Scientist: The target is an AsnC family protein from Pelagimonas varians, possibly just one domain of it, and the binder is an antibody Fv.

The target sequence is MTCLFVQIQCRPGTTYKVADEIALREFHSELYSTSGQYELLMKLYVPEDEDVGKYINAKLMDIDGIERTFTTLTFKAF

The starting design is VH: DVQLQESGPSLVKPSQTLSLTCSVTGDYVLLGRWSWIRKFPGNRLEYMGYVNNKDKTHYNPSLKSRISITRDTSKNQYYLDLNSVTTEDTATYYCANGLYNYWGQGTLVTVSA VL: DIVLTQSPATLSVTPGNSVSLSCRASQSVGSYLHWYQQKSHESPRLLIKFADTRMSGIPSRFSGSGSGTDFTLSINSVETEDFGMYFCQQINRGPSTFGGGTKLEIK

Co-folded model of the target and the binder:
């Protein structure tokens, strides 16, 4: 399993609706509202042979309110 | 292209346990929320419950003492067990994902002596 | 449990005409309501998620509106493939529940 962090930028006024839709889908392990340039931070695990960019796009692209995402791969937990 | 397919017996005797399997392709049962819904004669739909990516379950309170939903992530399958069935449990059983945008084709289960 | 009351129970329409289907919730569900089509011998097909958001691949003649307790599915210029059952589902509170359905049939 590969651990990923995805930052999600939402259109103003849509953050809770986006968060609720992700919460219903439950492909994430953790989801937080955050300060700064992005409204949500999502942690998830995907199979190691998965195309990460394609997978994230497929899971999120039909959620109304998402403007952009930024995915950070991880290599090791300490 | 996500596909779900139900399998199991079409006939179950009263007091027995109804056991169904949902096989998933095109997505990972390891991730997401995986649901069971049934449709009674007369077109009434009933949400039964789900199992999520942390093996936590949510069940319709009307079924809570009789229902168990589990998953096997190595087989990419999840399961319904409904205990102590009666003829009132005769229905078409569907598996569906967490957003309900992918459904199995449904399997009719008849409960009769 | 939240009761969803769909009306009318049956709606007869000539192809080409427009219709509206109603779903009323016994208490507010916000916008957490889905609409489904189910044809004979098929599984339900999600048409509209979250009251007003049309799913990909669903024709633009379908639209959803409403919030709180009163919701409407509109079908402009009904086509012959649109006949079948329509269900609403709330996902806001307690166990998810479905309406009793509206049968759309040819007049």
């Amino acid at each position: 399993m590969t651990c990923l962090f995805v930052q999600i930028q939402c259109r103003p006024g849509t953050t809770y609706k986006v968060a609720d839709e992700i919460a219903l889908r439950e492909f994430h392990s953790e989801l937080y509202s955050t300060s700064g340039q992005y409204e949500l931070l999502m942690k998830l695990y995907v199979p190691e042979d998965e195309d990460v960019g394609k997978y994230i796009n497929a899971k999120l692209m039909d959620i109304d309110g998402i403007e952009r995402t930024f995915t950070t791969l991880t290599f090791k937990a300490f | 292209d996500v596909q779900l397919q139900e399998s199991g017996p079409s006939l179950v005797k009263p007091s027995q346990t109804l056991s169904l399997t949902c096989s998933v392709t095109g997505d990972y049962v390891l991730l997401g929320r995986w649901s069971w819904i049934r449709k009674f004669p007369g077109n009434r739909l009933e949400y039964m419950g789900y199992v999520n990516n942390k093996d936590k379950t949510h069940y319709n309170p009307s079924l809570k003492s009789r229902i168990s939903i589990t998953r096997d992530t190595s087989k990419n399958q999840y399961y319904l067990d409904l205990n102590s069935v009666t003829t009132e449990d005769t229905a078409t059983y569907y598996c569906a994902n967490g957003l309900y945008n992918y459904w199995g084709q449904g399997t009719l289960v008849t409960v009769s002596a | 449990d939240i009761v969803l009351t769909q009306s009318p129970a049956t709606l007869s329409v000539t192809p080409g005409n427009s219709v509206s289907l109603s779903c009323r919730a016994s208490q507010s569900v916000g916008s957490y309501l889905h609409w489904y089509q189910q044809k004979s011998h098929e599984s339900p097909r999600l048409l509209i998620k979250f009251a007003d958001t049309r799913m990909s691949g669903i024709p633009s003649r379908f639209s959803g509106s409403g919030s709180g307790t009163d919701f409407t599915l509109s079908i402009n210029s009904v086509e012959t493939e649109d006949f079948g059952m329509y269900f609403c589902q709330q996902i806001n509170r307690g166990p998810s529940t479905f309406g009793g359905g509206t049968k759309l049939e040819i007049k």

How does it sit?

Colleague: Structures and binding changes here are all computed predictions, with nothing measured at the bench. Numbering runs sequentially along each chain, and residues without VH or VL are the target's.

VH R33, VH N52 and VH N53 converge on the target's loop residue E26, while VH D27 pairs with K59 and VH Y28 lies against P47 and Y55. The light chain covers the helix bearing K17, D20, E21 and L24.

Scientist: What does VL F50L do as a first step?

Colleague: Predicted binding is essentially unchanged, so the parent sequence stays. Phenylalanine rests on E21 and L24, whereas leucine keeps only E21. VH L99 gains contact with R25, which may compensate.

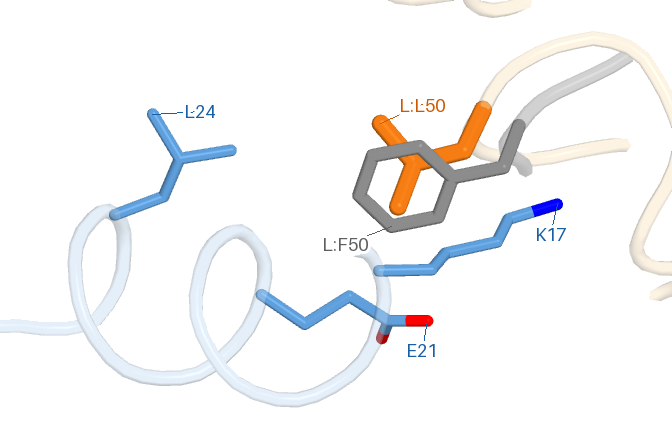
VL F50L near K17, E21 and L24, with the old side chain gray, the new one orange and target residues blue. Dashes in these pictures mark polar contacts in a single prediction; the text goes by what most predictions agree on, which may be fewer bonds.

Scientist: And VH Y50R?

Colleague: The calculation disfavors it. Tyrosine only grazes E26, and with arginine no reliable pose emerges, so the contacts leave the cause open.

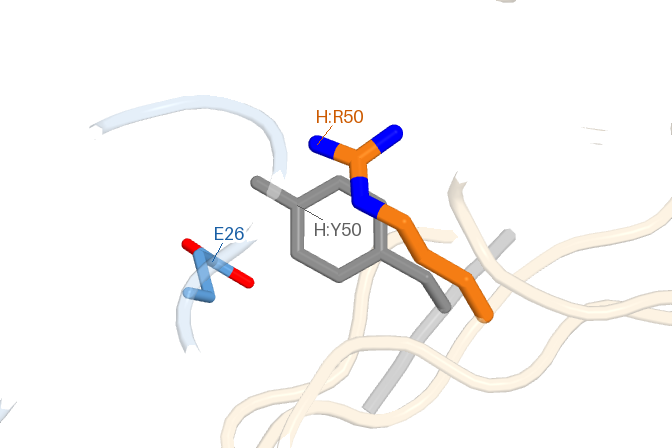
VH Y50R beside E26.

Scientist: What about VH L30I, VH N101Q and VL I91L together?

Colleague: They are predicted to boost binding and form the new parent sequence. VH I30 loosens its hold on M1, VH Q101 brushes D62, and VL L91 loses steady contact with L24. Elsewhere, VH L31 reaches M1 and VH L99 meets R25, though VL K49 loses its salt bridge to D62. These mixed shifts single out no mutation.

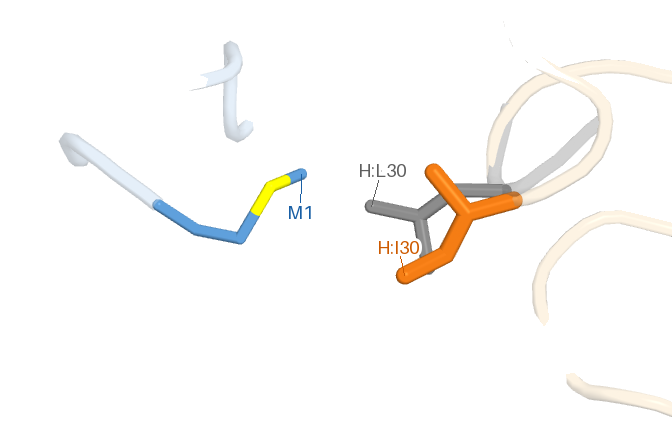
VH L30I beside M1.

Scientist: How do VH N52R, VH N53E and VL Y32F fare?

Colleague: This variant is a far poorer predicted binder, with no dependable pose. The asparagines hydrogen-bond to E26 and the nearby backbone, and the tyrosine to D20. Phenylalanine lacks the hydroxyl and glutamate could repel E26, but the effects cannot be separated.

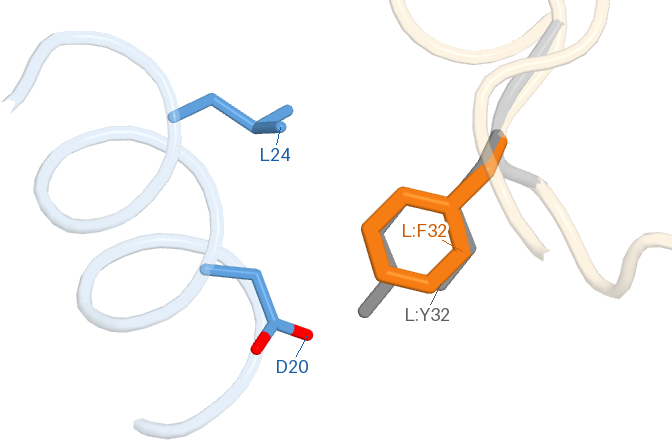
VL Y32F near D20 and L24, overlaid on the parent sequence's pose.

Scientist: Suppose we combine VH L99I and VL Y32K.

Colleague: That is expected to enhance affinity, and both carry forward. Isoleucine adds L24 to leucine's contact with R25. Lysine turns tyrosine's hydrogen bond with D20 into a salt bridge, plausibly suiting this acidic helix face. VL F50 also spreads onto K17 and D20, and VH R33 bonds to the A23 backbone.

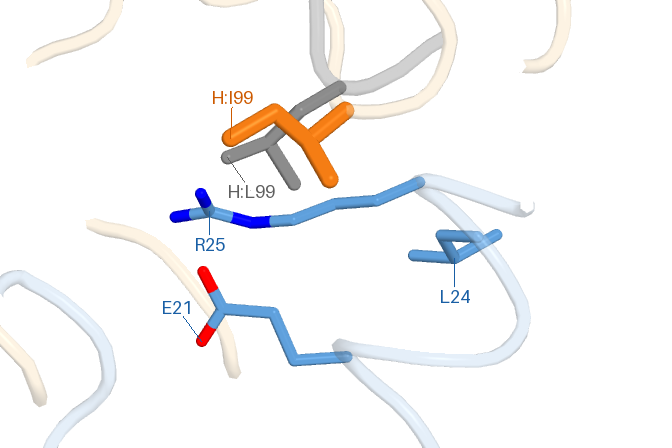
VH L99I near E21, L24 and R25.

Scientist: What happens with VH G98S and VL T53I?

Colleague: The pair is predicted to bind worse. Serine gains a hydrogen bond to the R25 backbone, where glycine merely skimmed L24. Isoleucine rests against D64 but cannot keep threonine's hydrogen bond to K17, and VL F50 leaves K17 too. Those losses may outweigh the gain.

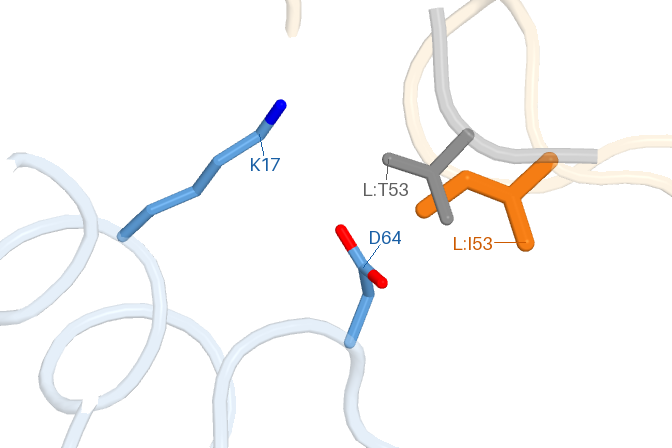
VL T53I near K17 and D64.

Scientist: And VH N53S with VL K49V?

Colleague: They are predicted to diminish binding sharply. Serine drops asparagine's bonds to the E26 and H28 backbone. Valine forfeits lysine's salt bridge with E21 and its bond to the D62 backbone. Both replacements are probably too short, and removing the like charge near R25 doesn't make up for it.

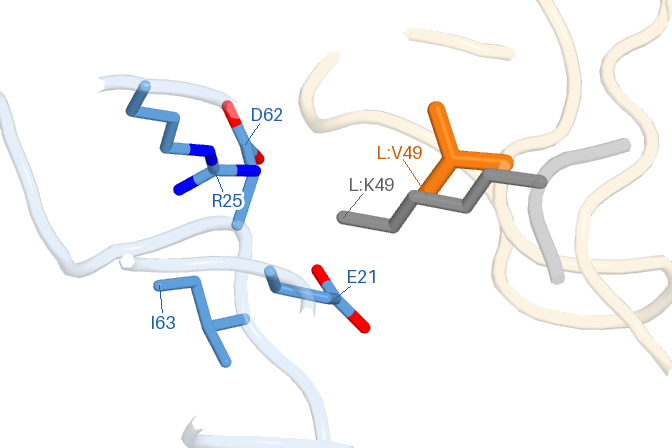
VL K49V near E21, R25, D62 and I63.

Scientist: How about VH L31V and VH R33N?

Colleague: The calculation strongly disfavors them. Valine keeps F27 but loses M1. Asparagine still hydrogen-bonds to E26, yet arginine's salt bridge and the backbone pairing with R25 disappear. The missing charge is a plausible cause, though it isn't isolated.

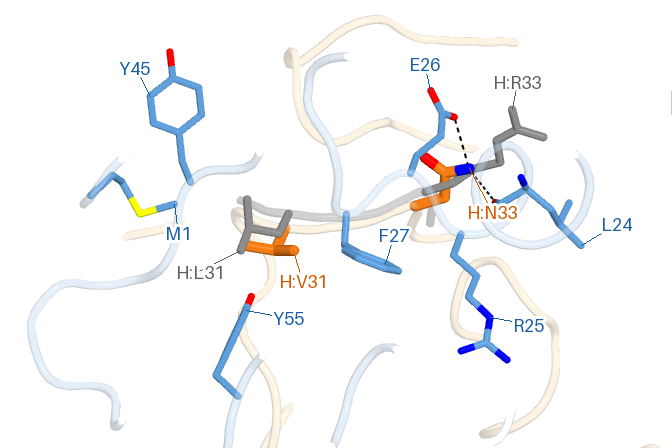
VH R33N and VH L31V near M1, L24, R25, E26 and F27.

Scientist: What comes of VH N52Y, VL F50H and VL T53D?

Colleague: Predicted binding is much worse, and the placement becomes uncertain. The original residues bond to E26, lie across the helix and bond to K17, respectively. Tyrosine might crowd E26 and aspartate might repel nearby D64, but that is conjecture.

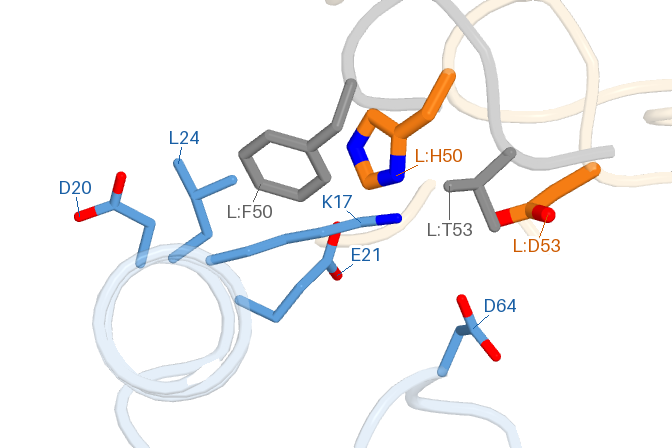
VL F50H and VL T53D near K17, D20, E21, L24 and D64.

Scientist: What does VH N52D do alone?

Colleague: It is expected to reduce affinity greatly. Asparagine's amide donates a hydrogen bond to E26. Aspartate has nearly the same shape but cannot donate, and it sets a negative charge beside the glutamate. This points to chemistry mattering here beyond size.

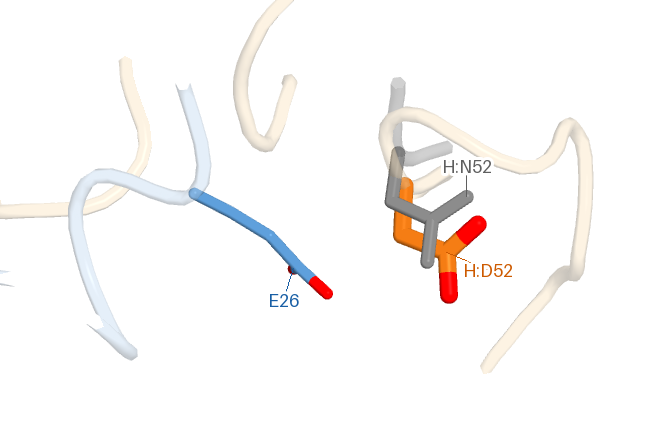
VH N52D beside E26.

Scientist: And VH N52D alongside VH L31F?

Colleague: That too is a much poorer predicted binder. Phenylalanine adds Y45 and P47 to leucine's contacts, but aspartate still faces E26, and VH R33 and VH K54 lose bonds to the target backbone. Since VH N52D is so costly alone, we learn only that the ring doesn't rescue it.

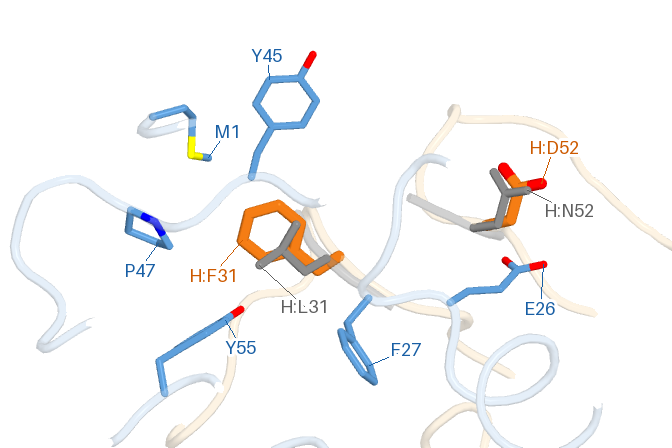
VH L31F and VH N52D near M1, E26, F27, Y45 and P47.

Scientist: Where do VL F50Y and VL D52Q leave us?

Colleague: They are heavily disfavored by the calculation. Tyrosine retains only E21 from phenylalanine's broad footprint, and neutral glutamine gives up the salt bridge to K17. Heavy-chain bonds to the backbone of A23, R25 and S29 also vanish, suggesting the whole Fv shifts.

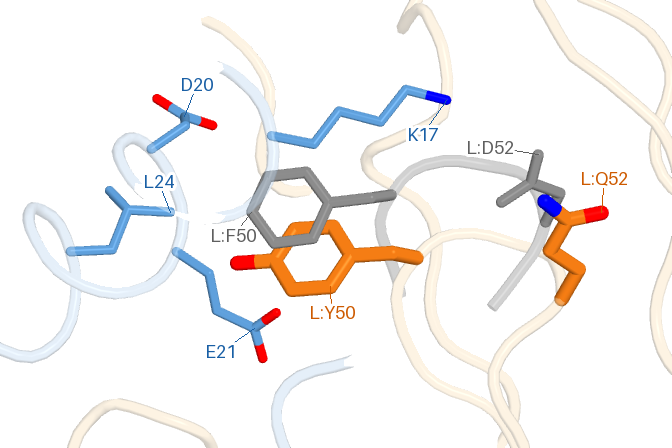
VL F50Y and VL D52Q near K17, D20, E21 and L24.

Scientist: What about VH L31Y with VH N53D?

Colleague: This pair is predicted to bind far worse, without a trustworthy pose. Tyrosine brings bulk where leucine meets M1 and F27, while aspartate replaces a hydrogen-bond donor with an acid near E26. Either could be responsible.

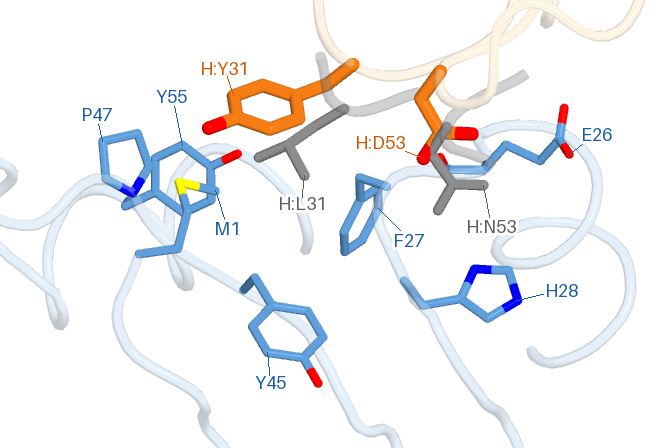
VH L31Y and VH N53D near M1, E26, F27 and H28.

Scientist: And VH L31A by itself?

Colleague: It is a better predicted binder and becomes the parent sequence. Alanine gives up leucine's packing on M1 and F27, making only light contact with E26, F27, Y55 and K59, and VH G32 loses its backbone bond to E26. The contacts don't explain the gain, although a small residue may ease crowding.

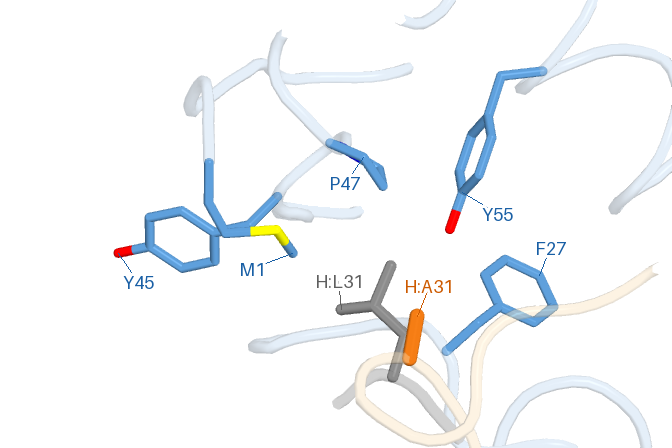
VH L31A near M1, F27, Y45, P47 and Y55.

Scientist: What follows from VH K54L and VL K32Y?

Colleague: Together they are expected to reduce affinity substantially. Leucine loses lysine's hydrogen bond to the S29 backbone. The restored tyrosine hydrogen-bonds to D20 but offers it no positive charge. Both changes may contribute.

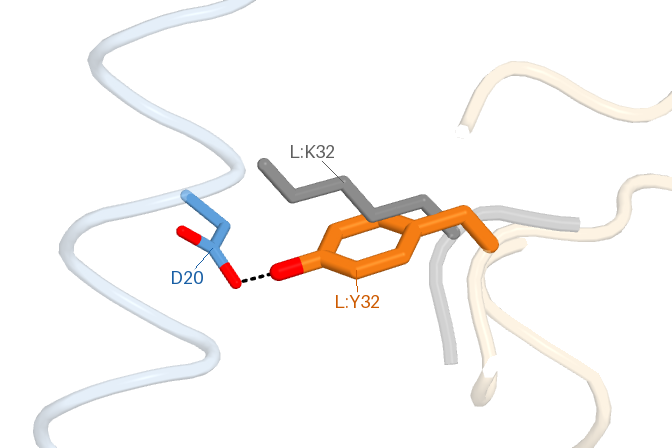
VL K32Y beside D20.

Scientist: How does VH R33Y with VL L91I come out?

Colleague: It is strongly disfavored, and no convincing pose forms. In the parent sequence, VH R33 holds A23, R25 and E26, and VL L91 rests on L24. The starting design accommodates VL I91, so I suspect the lost arginine.

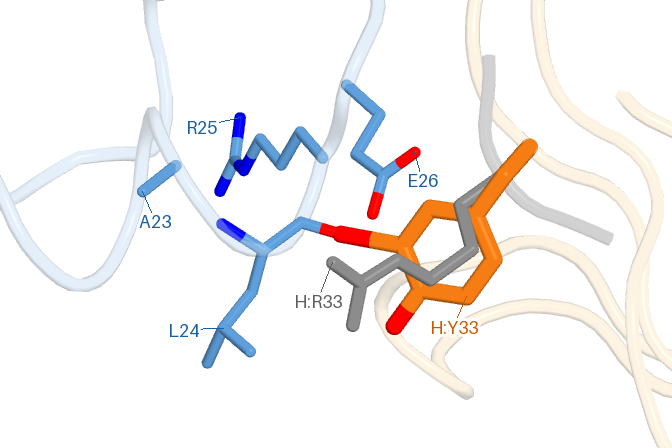
VH R33Y near A23, L24, R25 and E26.

Scientist: And VH D55G with VL G94L?

Colleague: These are predicted to boost binding, and both join the parent sequence. Neither position contacts the target steadily before or after, so any explanation, such as altered loop shape or less negative charge, is speculative.

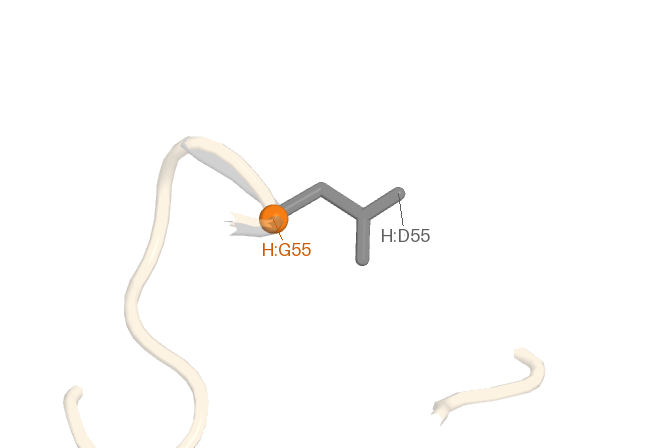
VH D55G, with no target residue close enough to draw.

Scientist: What does VH K54P do?

Colleague: It is predicted to diminish binding, so lysine stays. Proline loses the hydrogen bond to the S29 backbone and hardly reaches E26. Leucine also loses that bond, which suggests a donor is useful here.

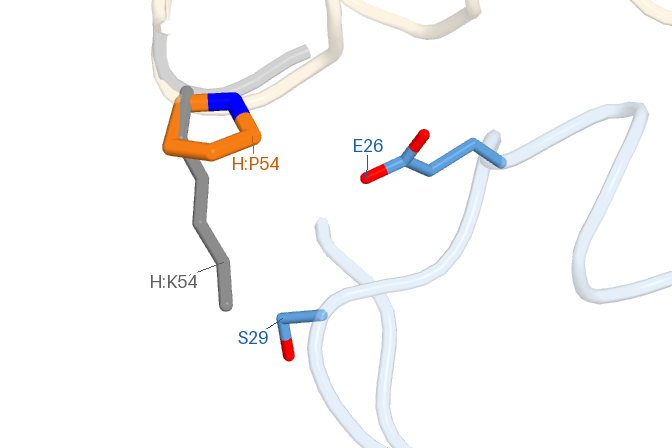
VH K54P near E26 and S29.

Scientist: Which design is best overall?

Colleague: The parent sequence carrying VH L30I, L31A, D55G, L99I and N101Q, plus VL Y32K, I91L and G94L. It is predicted to bind far better than the starting design, with a confidently modelled interface.

Its sequence is VH: DVQLQESGPSLVKPSQTLSLTCSVTGDYVIAGRWSWIRKFPGNRLEYMGYVNNKGKTHYNPSLKSRISITRDTSKNQYYLDLNSVTTEDTATYYCANGIYQYWGQGTLVTVSA VL: DIVLTQSPATLSVTPGNSVSLSCRASQSVGSKLHWYQQKSHESPRLLIKFADTRMSGIPSRFSGSGSGTDFTLSINSVETEDFGMYFCQQLNRLPSTFGGGTKLEIK

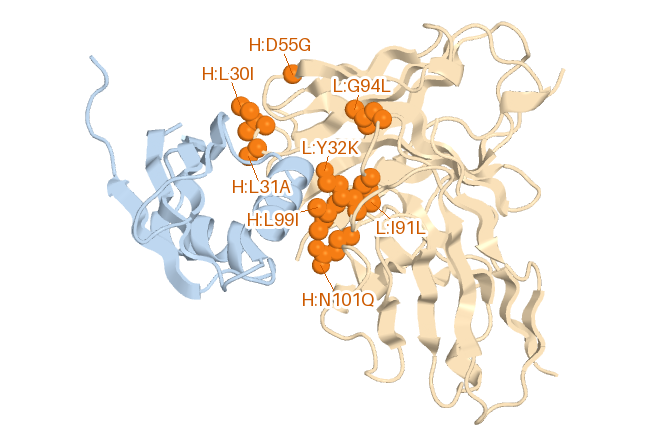
The final complex, with the target pale blue, the binder pale orange and side chains that differ from the start as orange spheres.

Scientist: So what does this target want from a binder?

Colleague: The predictions favor a positive charge and neutral hydrogen-bond donors around E26, supplied by VH R33, VH N52 and VH N53, with VH K54 reaching the S29 backbone. Along the helix, they favor complementary charges: VL K32 at D20, VL K49 at E21 and VL D52 at K17, helped by the hydroxyl of VL T53. Nonpolar VH I99, VL F50 and VL L91 cover L24, and a small residue suits VH position 31. VH D27 and VH Y28 hold the edge at K59 and Y55, though no step tests them.

The clearest thing to avoid is an acid at VH position 52, facing E26. The calculation also disfavors arginine at VH position 50, proline at VH position 54 and, on evidence from combined mutations, giving up the salt bridges to E26, E21 or K17.